A phenylalanine on a surface loop of deoxyribodipyrimidine photo-lyase, a light-driven DNA repair enzyme, lay against all three helices of a 74-residue minibinder. The structures and binding effects described here were computed, and none was measured in a laboratory.

Target: MCRHRPFIAWTDRVRWNPAADNFLAWQQGRTGYPIVDAAMRQLNQTGWMHNRLRMIAASFLVKDLLIDWRAGERYFMSQLLDGDLAANNGGWQWAASTGTDAAPYFRIFNPTTQGKRFDPQGSFIRKWLPELADVPDNELHQPHRWAEKQQRVLDYPLPIVDHPQARLATLAAFDAAKRGAG

Starting binder: QLYSPAEARELTRRQALDFFEELNENPPPGQPEGFGEKVREFIRAMREIYAKYADGDDDDADDELMDAFERIFL

Folding the sequences together gives this model.
């Protein structure tokens, strides 16, 4: 029976970020991280997302934004066409749906690097982020770096978090929760 | 409070291993048949990958971990 509790009890002590604006940006595919944004826009428009992208987007929500994985799970279940089947009671949620239950404990992925491995030519990003039409294929994963070099401004959000800083903050939050700090 | 890159790598890898080792030792109820075997298989893969990339190369290690996770669980 799925009870929406973490697999590991001490993770209930993680002090999640209540930032509704960051959660909304993630839902809408406007985080400033192209692979995450393309994945979420595909989910929103089609009700489907490749399993690798589900892991990347879920990891970003939990490990970069430090947002409670249960909010991400509810959102994935509300948008995925196959999510209701995967959420049946007693089932293996991460094997059948999103991997979101594993995301709080899985290693923090660098979304840009993992995006480049998934979409090396940028065709997926280009399909779902039409506002990046002027960005060359090989710059699509870090479009603002290219825009800065060209002294241009893109109609695309700046990253809502700095991944290196966010990674360290989340690592510390999980470490504190595991230590049992009351 | 701040972690060096090596400390962050070690803590990150420790947290991931601890998670799956706990799943192996205390599996939640209602898991599909073969869950324990898959968890043990993934723990072995994690250890091999972390040993292969002991000196860094975190992005390559993460890519191999994602491949292993997909192969074993998805």
């Amino acid at each position: 029976m799925c009870r929406h509790r973490p697999f590991i009890a001490w993770t209930d002590r993680v002090r999640w970020n209540p930032a509704a604006d960051n959660f909304l940006a993630w839902q809408q595919g406007r985080t400033g991280y192209p692979i995450v944004d393309a994945a979420m826009r595909q989910l929103n428009q089609t009700g489907w997302m490749h399993n690798r992208l589900r892991m990347i987007a879920a990891s970003f929500l939990v490990k970069d934004l430090l947002i409670d994985w249960r909010a991400g799970e509810r959102y994935f279940m509300s948008q995925l066409l196959d999510g209701d089947l995967a959420a049946n009671n007693g089932g293996w949620q991460w094997a059948a749906s999103t991997g979101t239950d594993a995301a709080p404990y899985f290693r923090i992925f660098n979304p840009t690097t993992q995006g480049k491995r998934f979409d090396p030519q940028g065709s997926f990003i280009r399909k779902w982020l039409p506002e990046l039409a002027d960005v060359p294929d090989n710059e699509l994963h870090q479009p603002h770096r290219w825009a800065e070099k060209q002294q241009r401004v893109l109609d695309y959000p700046l990253p809502i978090v700095d991944h290196p800083q966010a990674r360290l903050a989340t690592l510390a939050a999980f470490d504190a929760a595991k230590r049992g700090a009351g | 409070q701040l972690y060096s890159p090596a400390e962050a790598r070690e803590l990150t890898r420790r947290q991931a291993l601890d998670f799956f080792e706990e799943l192996n030792e205390n599996p939640p109820p209602g898991q599909p048949e073969g869950f324990g075997e898959k968890v043990r298989e993934f723990i072995r893969a994690m250890r091999e990958i972390y040993a292969k990339y002991a000196d860094g190369d975190d992005d390559d290690a993460d890519d191999e971990l994602m491949d292993a996770f997909e192969r074993i669980f998805l």

That phenylalanine was the target's F106. Binder helix 1 ran past it toward the target's L171, D175 and K178, while the acidic helix 3 faced the target's R52, M55 and R117. Each step changed the reference, meaning the best design so far, initially the starting binder.

The first step, R9→Q + L11→T + D60→T + F69→W, was a large predicted regression from the reference. No reliable pose emerged. Binder L11 had rested on the target's L171 and D175, D60 had paired with target R117, and F69 had lain against target M55, W94 and F106. Lost packing, lost charge or crowding by tryptophan could each have contributed.

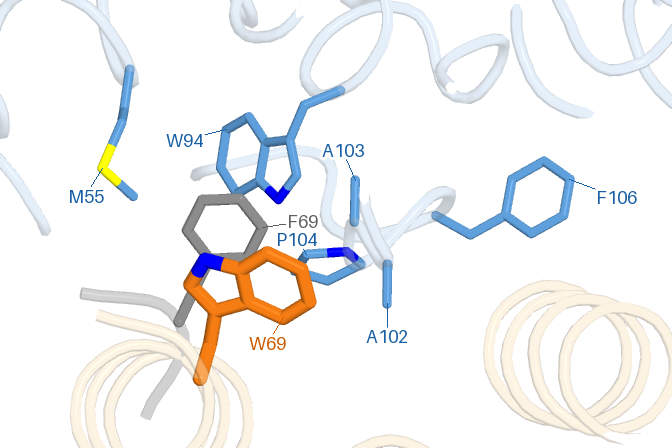
F69→W near target M55, W94 and F106, with the old side chain gray, the new one orange and target residues blue. Throughout, dashed lines are the polar contacts of just the one model drawn; the text counts only contacts that most of the models share.

In silico, F19→M + F42→W + E70→K + L74→V sharply lowered affinity and left no dependable pose. Binder F19 had covered the target's F7, I8 and Y105, while F42 had touched target F106. Lysine replaced a glutamate paired with target R52, plausibly turning attraction into repulsion.

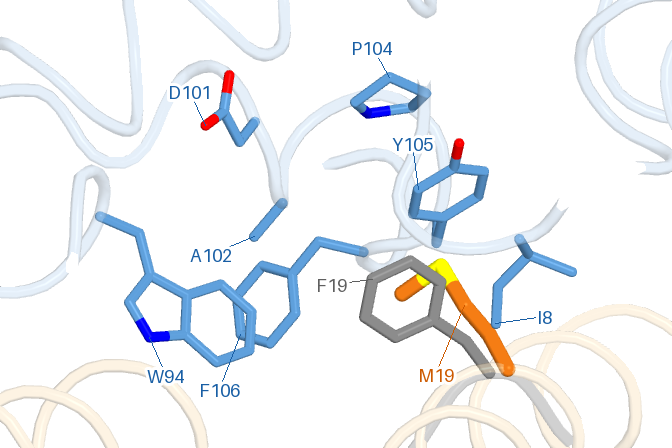
F19→M laid onto the earlier pose, near target I8, Y105 and F106.

For mutant L23→I + D60→F + L65→E + E70→Q, predicted binding was greatly diminished. The complex could not be placed with confidence. The changes removed the carboxylates that had paired with the target's R117 and R52, and put a charge where leucine had grazed target F106.

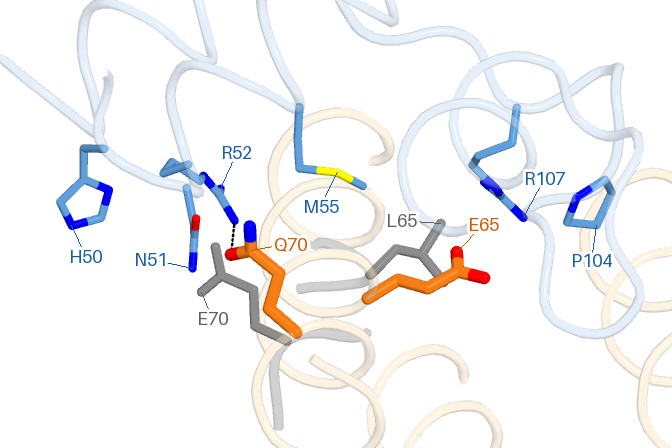
E70→Q and L65→E, with target R52, M55 and R107.

Y3→I + M66→R + E70→Q + F73→H was a steep computed regression, without a credible pose. Binder M66 had nestled among the target's R52, M55, F109 and Q114, probably a poor setting for another positive charge. The rings that had met target L171 and W94 were also replaced.

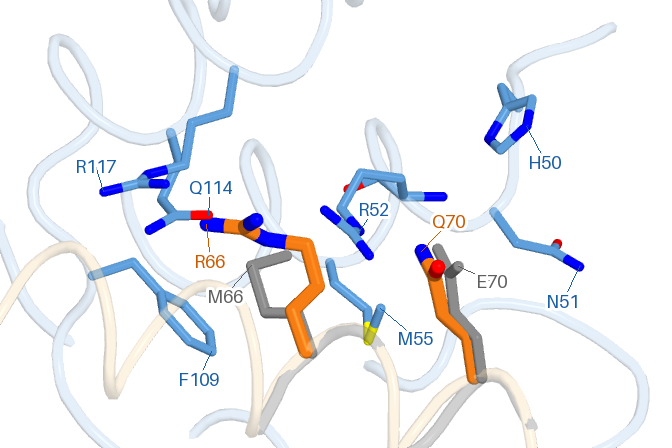
M66→R and E70→Q laid onto the earlier pose, near target R52, M55 and F109.

In the model, Q15→F + M66→L lowered affinity. On helix 1, glutamine had only brushed the target, whereas phenylalanine lay against target W10, L171, F174, D175 and K178. Leucine kept methionine's partners. Elsewhere, binder T12, E22 and F42 lost their hold on target R107, I8 and F106, respectively, which may have outweighed the local gain.

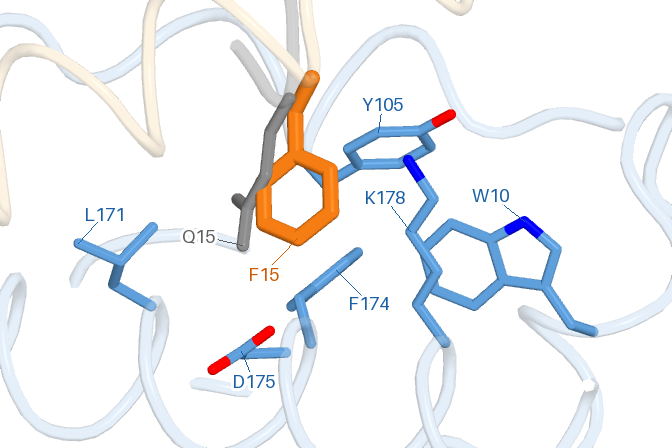
Q15→F among target W10, L171, F174 and K178.

Mutant Y3→L + A8→D + T12→Y + M66→F showed diminished binding in the prediction. Binder Y3, in the opening loop, had packed on the target's L171 and A172 and hydrogen-bonded to its D175; leucine found no lasting partner. The new rings reached target P104 and W94, but the pose shifted, detaching binder L11 and breaking the salt bridge from binder D18 to target K178.

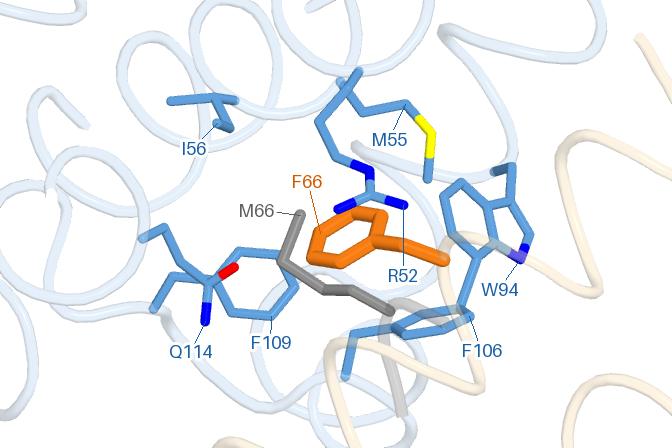
M66→F among target R52, M55, W94 and F109.

Y3→H + Q31→H was a predicted regression. Neither histidine held the target, nor had binder Q31. The pose shifted, and binder L11 and D18 let go as in the preceding step. Both variants had replaced Y3, suggesting that its large ring helped to seat helix 1.

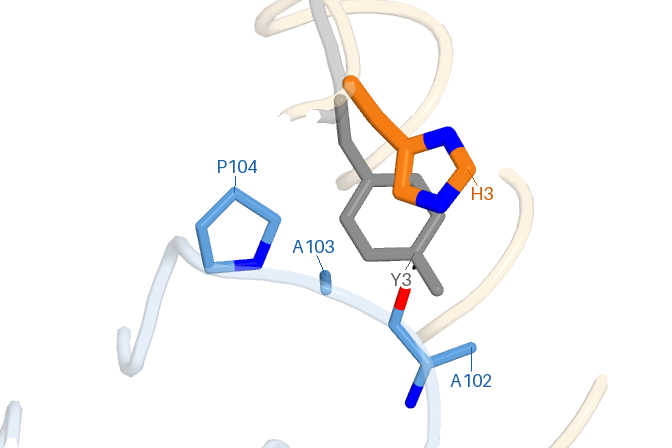
Y3→H, with the old binder laid onto the new pose, and target A102, A103 and P104.

By calculation, D18→L + D63→E + E70→P + F73→D cut affinity severely, and no trustworthy pose remained. The binder gave up the acids that had paired with target K178 and, from position 70, with target R52. Proline probably strained helix 3, and aspartate was an unlikely substitute for a ring lying on target W94.

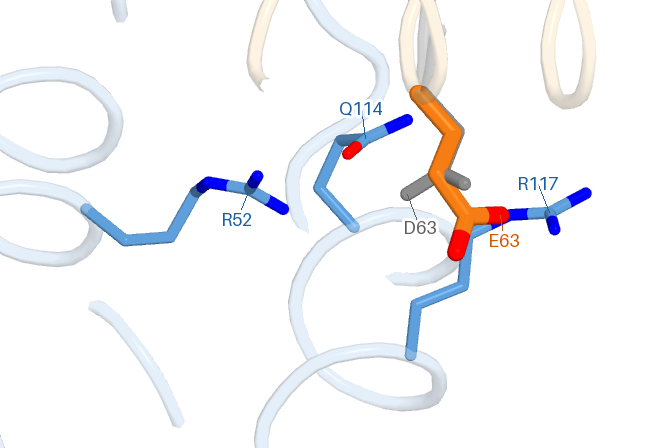
D63→E laid onto the earlier pose, with target R52, Q114 and R117.

For mutant L11→F + F19→Y, modelled binding was greatly diminished. The pose became uncertain, although both changes looked conservative. Extra bulk against the target's L171, or a hydroxyl beside its nonpolar F7 and I8, may have been poorly accommodated.

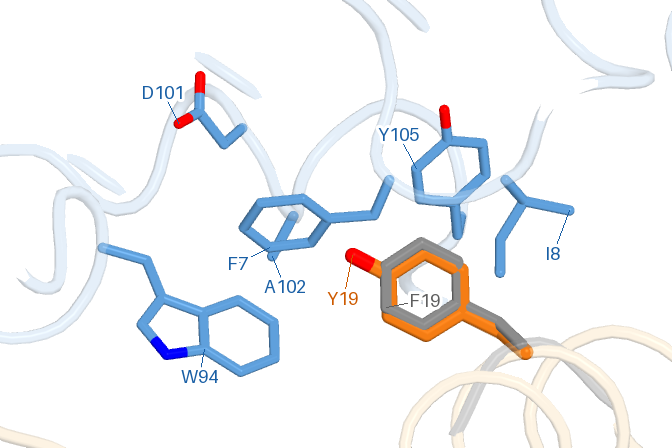
F19→Y laid onto the earlier pose, near target F7, I8 and Y105.

Q15→F + D63→T + M66→L + L74→F was a predicted improvement and became the reference. On helix 3, threonine traded aspartate's salt bridges with target R52 and R117 for hydrogen bonds to target Q114 and R117. Binder L66 added a backbone hydrogen bond to target R52, and the terminal F74 reached beyond target N51 to M55 and A95. Since Q15→F + M66→L alone had fared worse, the difference lay in D63→T, L74→F or both.

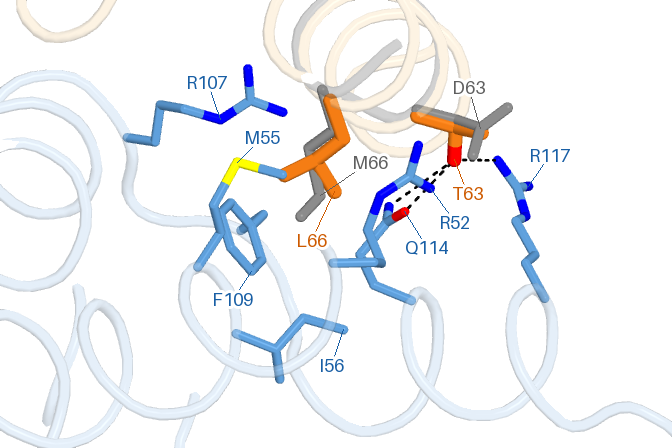
M66→L and D63→T, with target R52, F109, Q114 and R117.

In silico, F15→L + A16→Q + F20→Y + D59→S reduced affinity. Leucine kept only target K178 from the ring's broad patch, and tyrosine scarcely reached target F106. Serine lost aspartate's hydrogen bonds to target T113, Q114 and R117. The pose moved, and a new bond from binder Q16 to the backbone of target F106 apparently did not compensate.

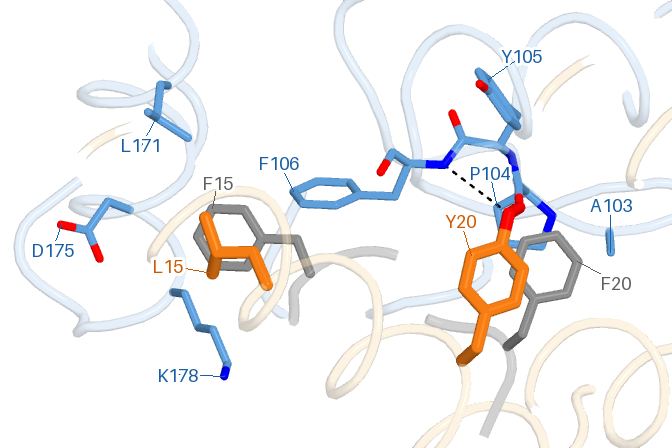
F15→L and F20→Y, with target F106, L171 and K178.

Mutant T12→E + Y50→W had enhanced predicted binding and was carried forward. Threonine on helix 1 had only skimmed the target. The longer, charged glutamate formed salt bridges with target R107 and R167 and lay against target I108 and L171. Position 50, on helix 2, made no steady contact before or after, so glutamate was the likelier cause, though it was not tested alone.

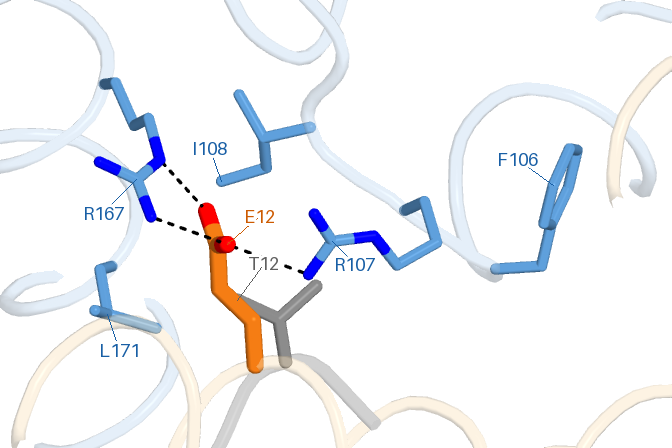
T12→E with target R107, I108, R167 and L171.

Y3→H + F15→W + L23→F + P28→H was a large computed regression. Histidine again lost the contacts of binder Y3, and the pose again shifted. Tryptophan reached target F106 but left target L171, while binder L11 parted from target D175. The new residues at binder positions 23 and 28 still touched target F7.

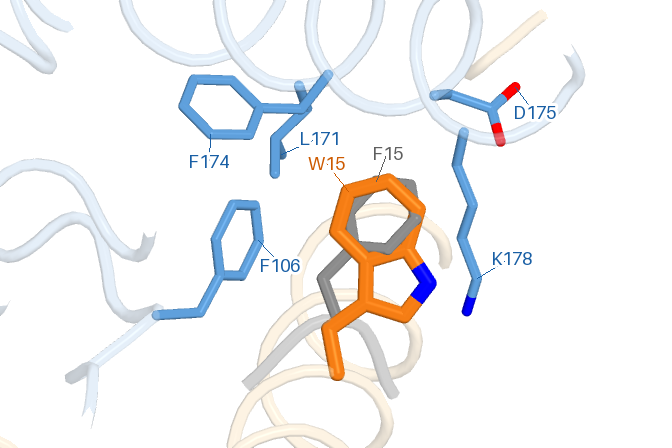
F15→W near target F106, L171, F174 and D175.

In the model, L11→A + F35→L + D67→I + F69→L lowered affinity substantially. Alanine was apparently too short to reach the target's L171 and D175, and isoleucine could not keep aspartate's salt bridge with target R52. Binder L69 still met target M55, but binder Y3 and F15 slipped from target A172 and F174.

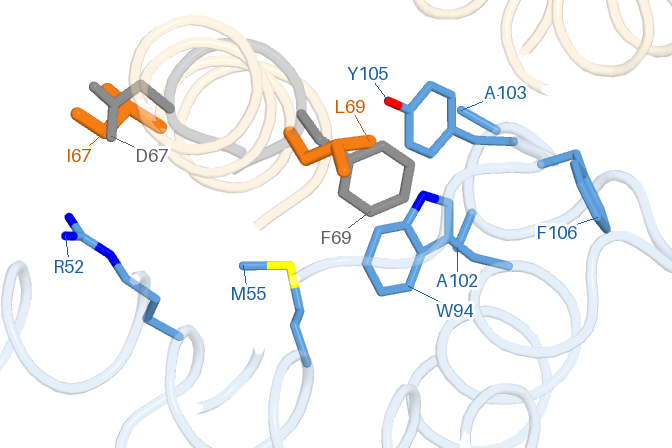
F69→L and D67→I, with target R52, M55 and W94.

For mutant L11→R + L66→I, computed binding was diminished. Arginine gained a salt bridge with target D175 but gave up leucine's packing there and on target L171. Isoleucine retained the side-chain contacts at position 66 but lost the backbone bond to target R52, perhaps because its branching fitted the helix less well. Binder E70 also lifted off target N51 and M55.

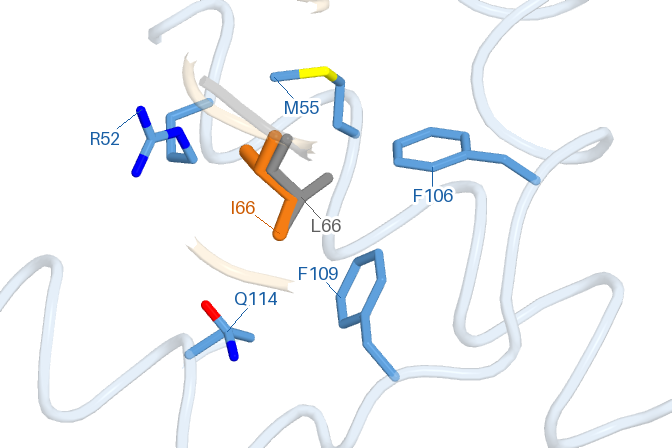
L66→I among target R52, M55, F106 and F109.

G30→E + F35→W + F69→L + F74→H was a predicted regression. Binder E30 and W35 found no steady partners, although L69 touched target M55 and W94. Histidine left phenylalanine's place on target N51, M55 and A95 for target G91, suggesting that this patch preferred a nonpolar side chain.

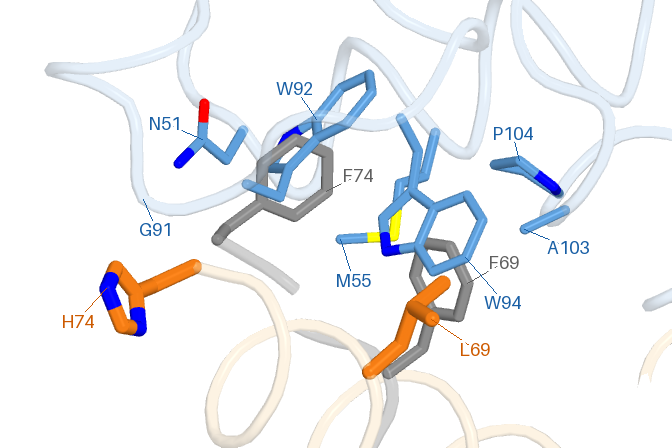
F74→H and F69→L, with target N51, M55, G91 and W94.

In silico, Y3→F + F15→M + Q31→L + A61→L raised affinity and gave the new reference. Phenylalanine kept tyrosine's packing on target L168, L171 and A172, so the hydroxyl seemed dispensable. Methionine covered less than the ring it replaced, retaining target F174 and D175. The leucines made new contacts, from loop position 31 to target F7 and from helix 3 position 61 to target R107. No change could be credited separately.

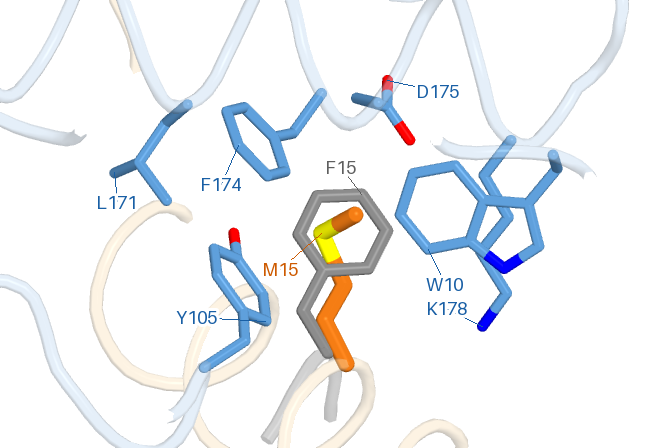
F15→M near target L171, F174 and D175.

That design was the best overall, with a confidently modelled interface and far better predicted binding than the start. It carried Y3→F + T12→E + Q15→M + Q31→L + Y50→W + A61→L + D63→T + M66→L + L74→F.

Final binder: QLFSPAEARELERRMALDFFEELNENPPPGLPEGFGEKVREFIRAMREIWAKYADGDDDDLDTELLDAFERIFF

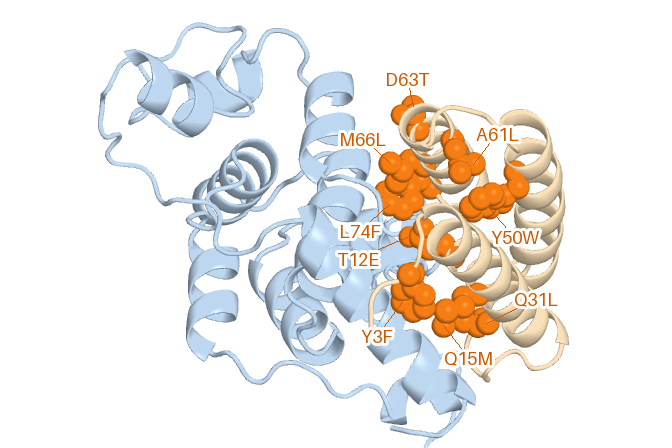
The whole final complex, with the target pale blue, the binder pale orange and side chains that differ from the start as orange spheres.

The predictions favored nonpolar packing bordered by acids, though grouped changes left individual preferences tentative. Against the target helix bearing L171, they favored tyrosine or phenylalanine at binder position 3, leucine at 11, and methionine or phenylalanine at 15. Binder F19, L23 and L31 covered the target's F7 and I8 patch, and F42, L65, L66 and F69 surrounded target F106. Phenylalanine at binder position 74 suited target N51 and M55.

The target's basic residues called for binder acids: E12 for R107 and R167, D58 and D62 for R107, D18 for K178, D60 for R117, and D67 and E70 for R52. Binder position 63 was an exception, where a hydrogen-bonding threonine served. The predictions argued against removing the acids at binder positions 18, 60, 67 and 70, putting histidine at 3 or 74, replacing L11, F19 or F69, and introducing a charge at 65 or 66.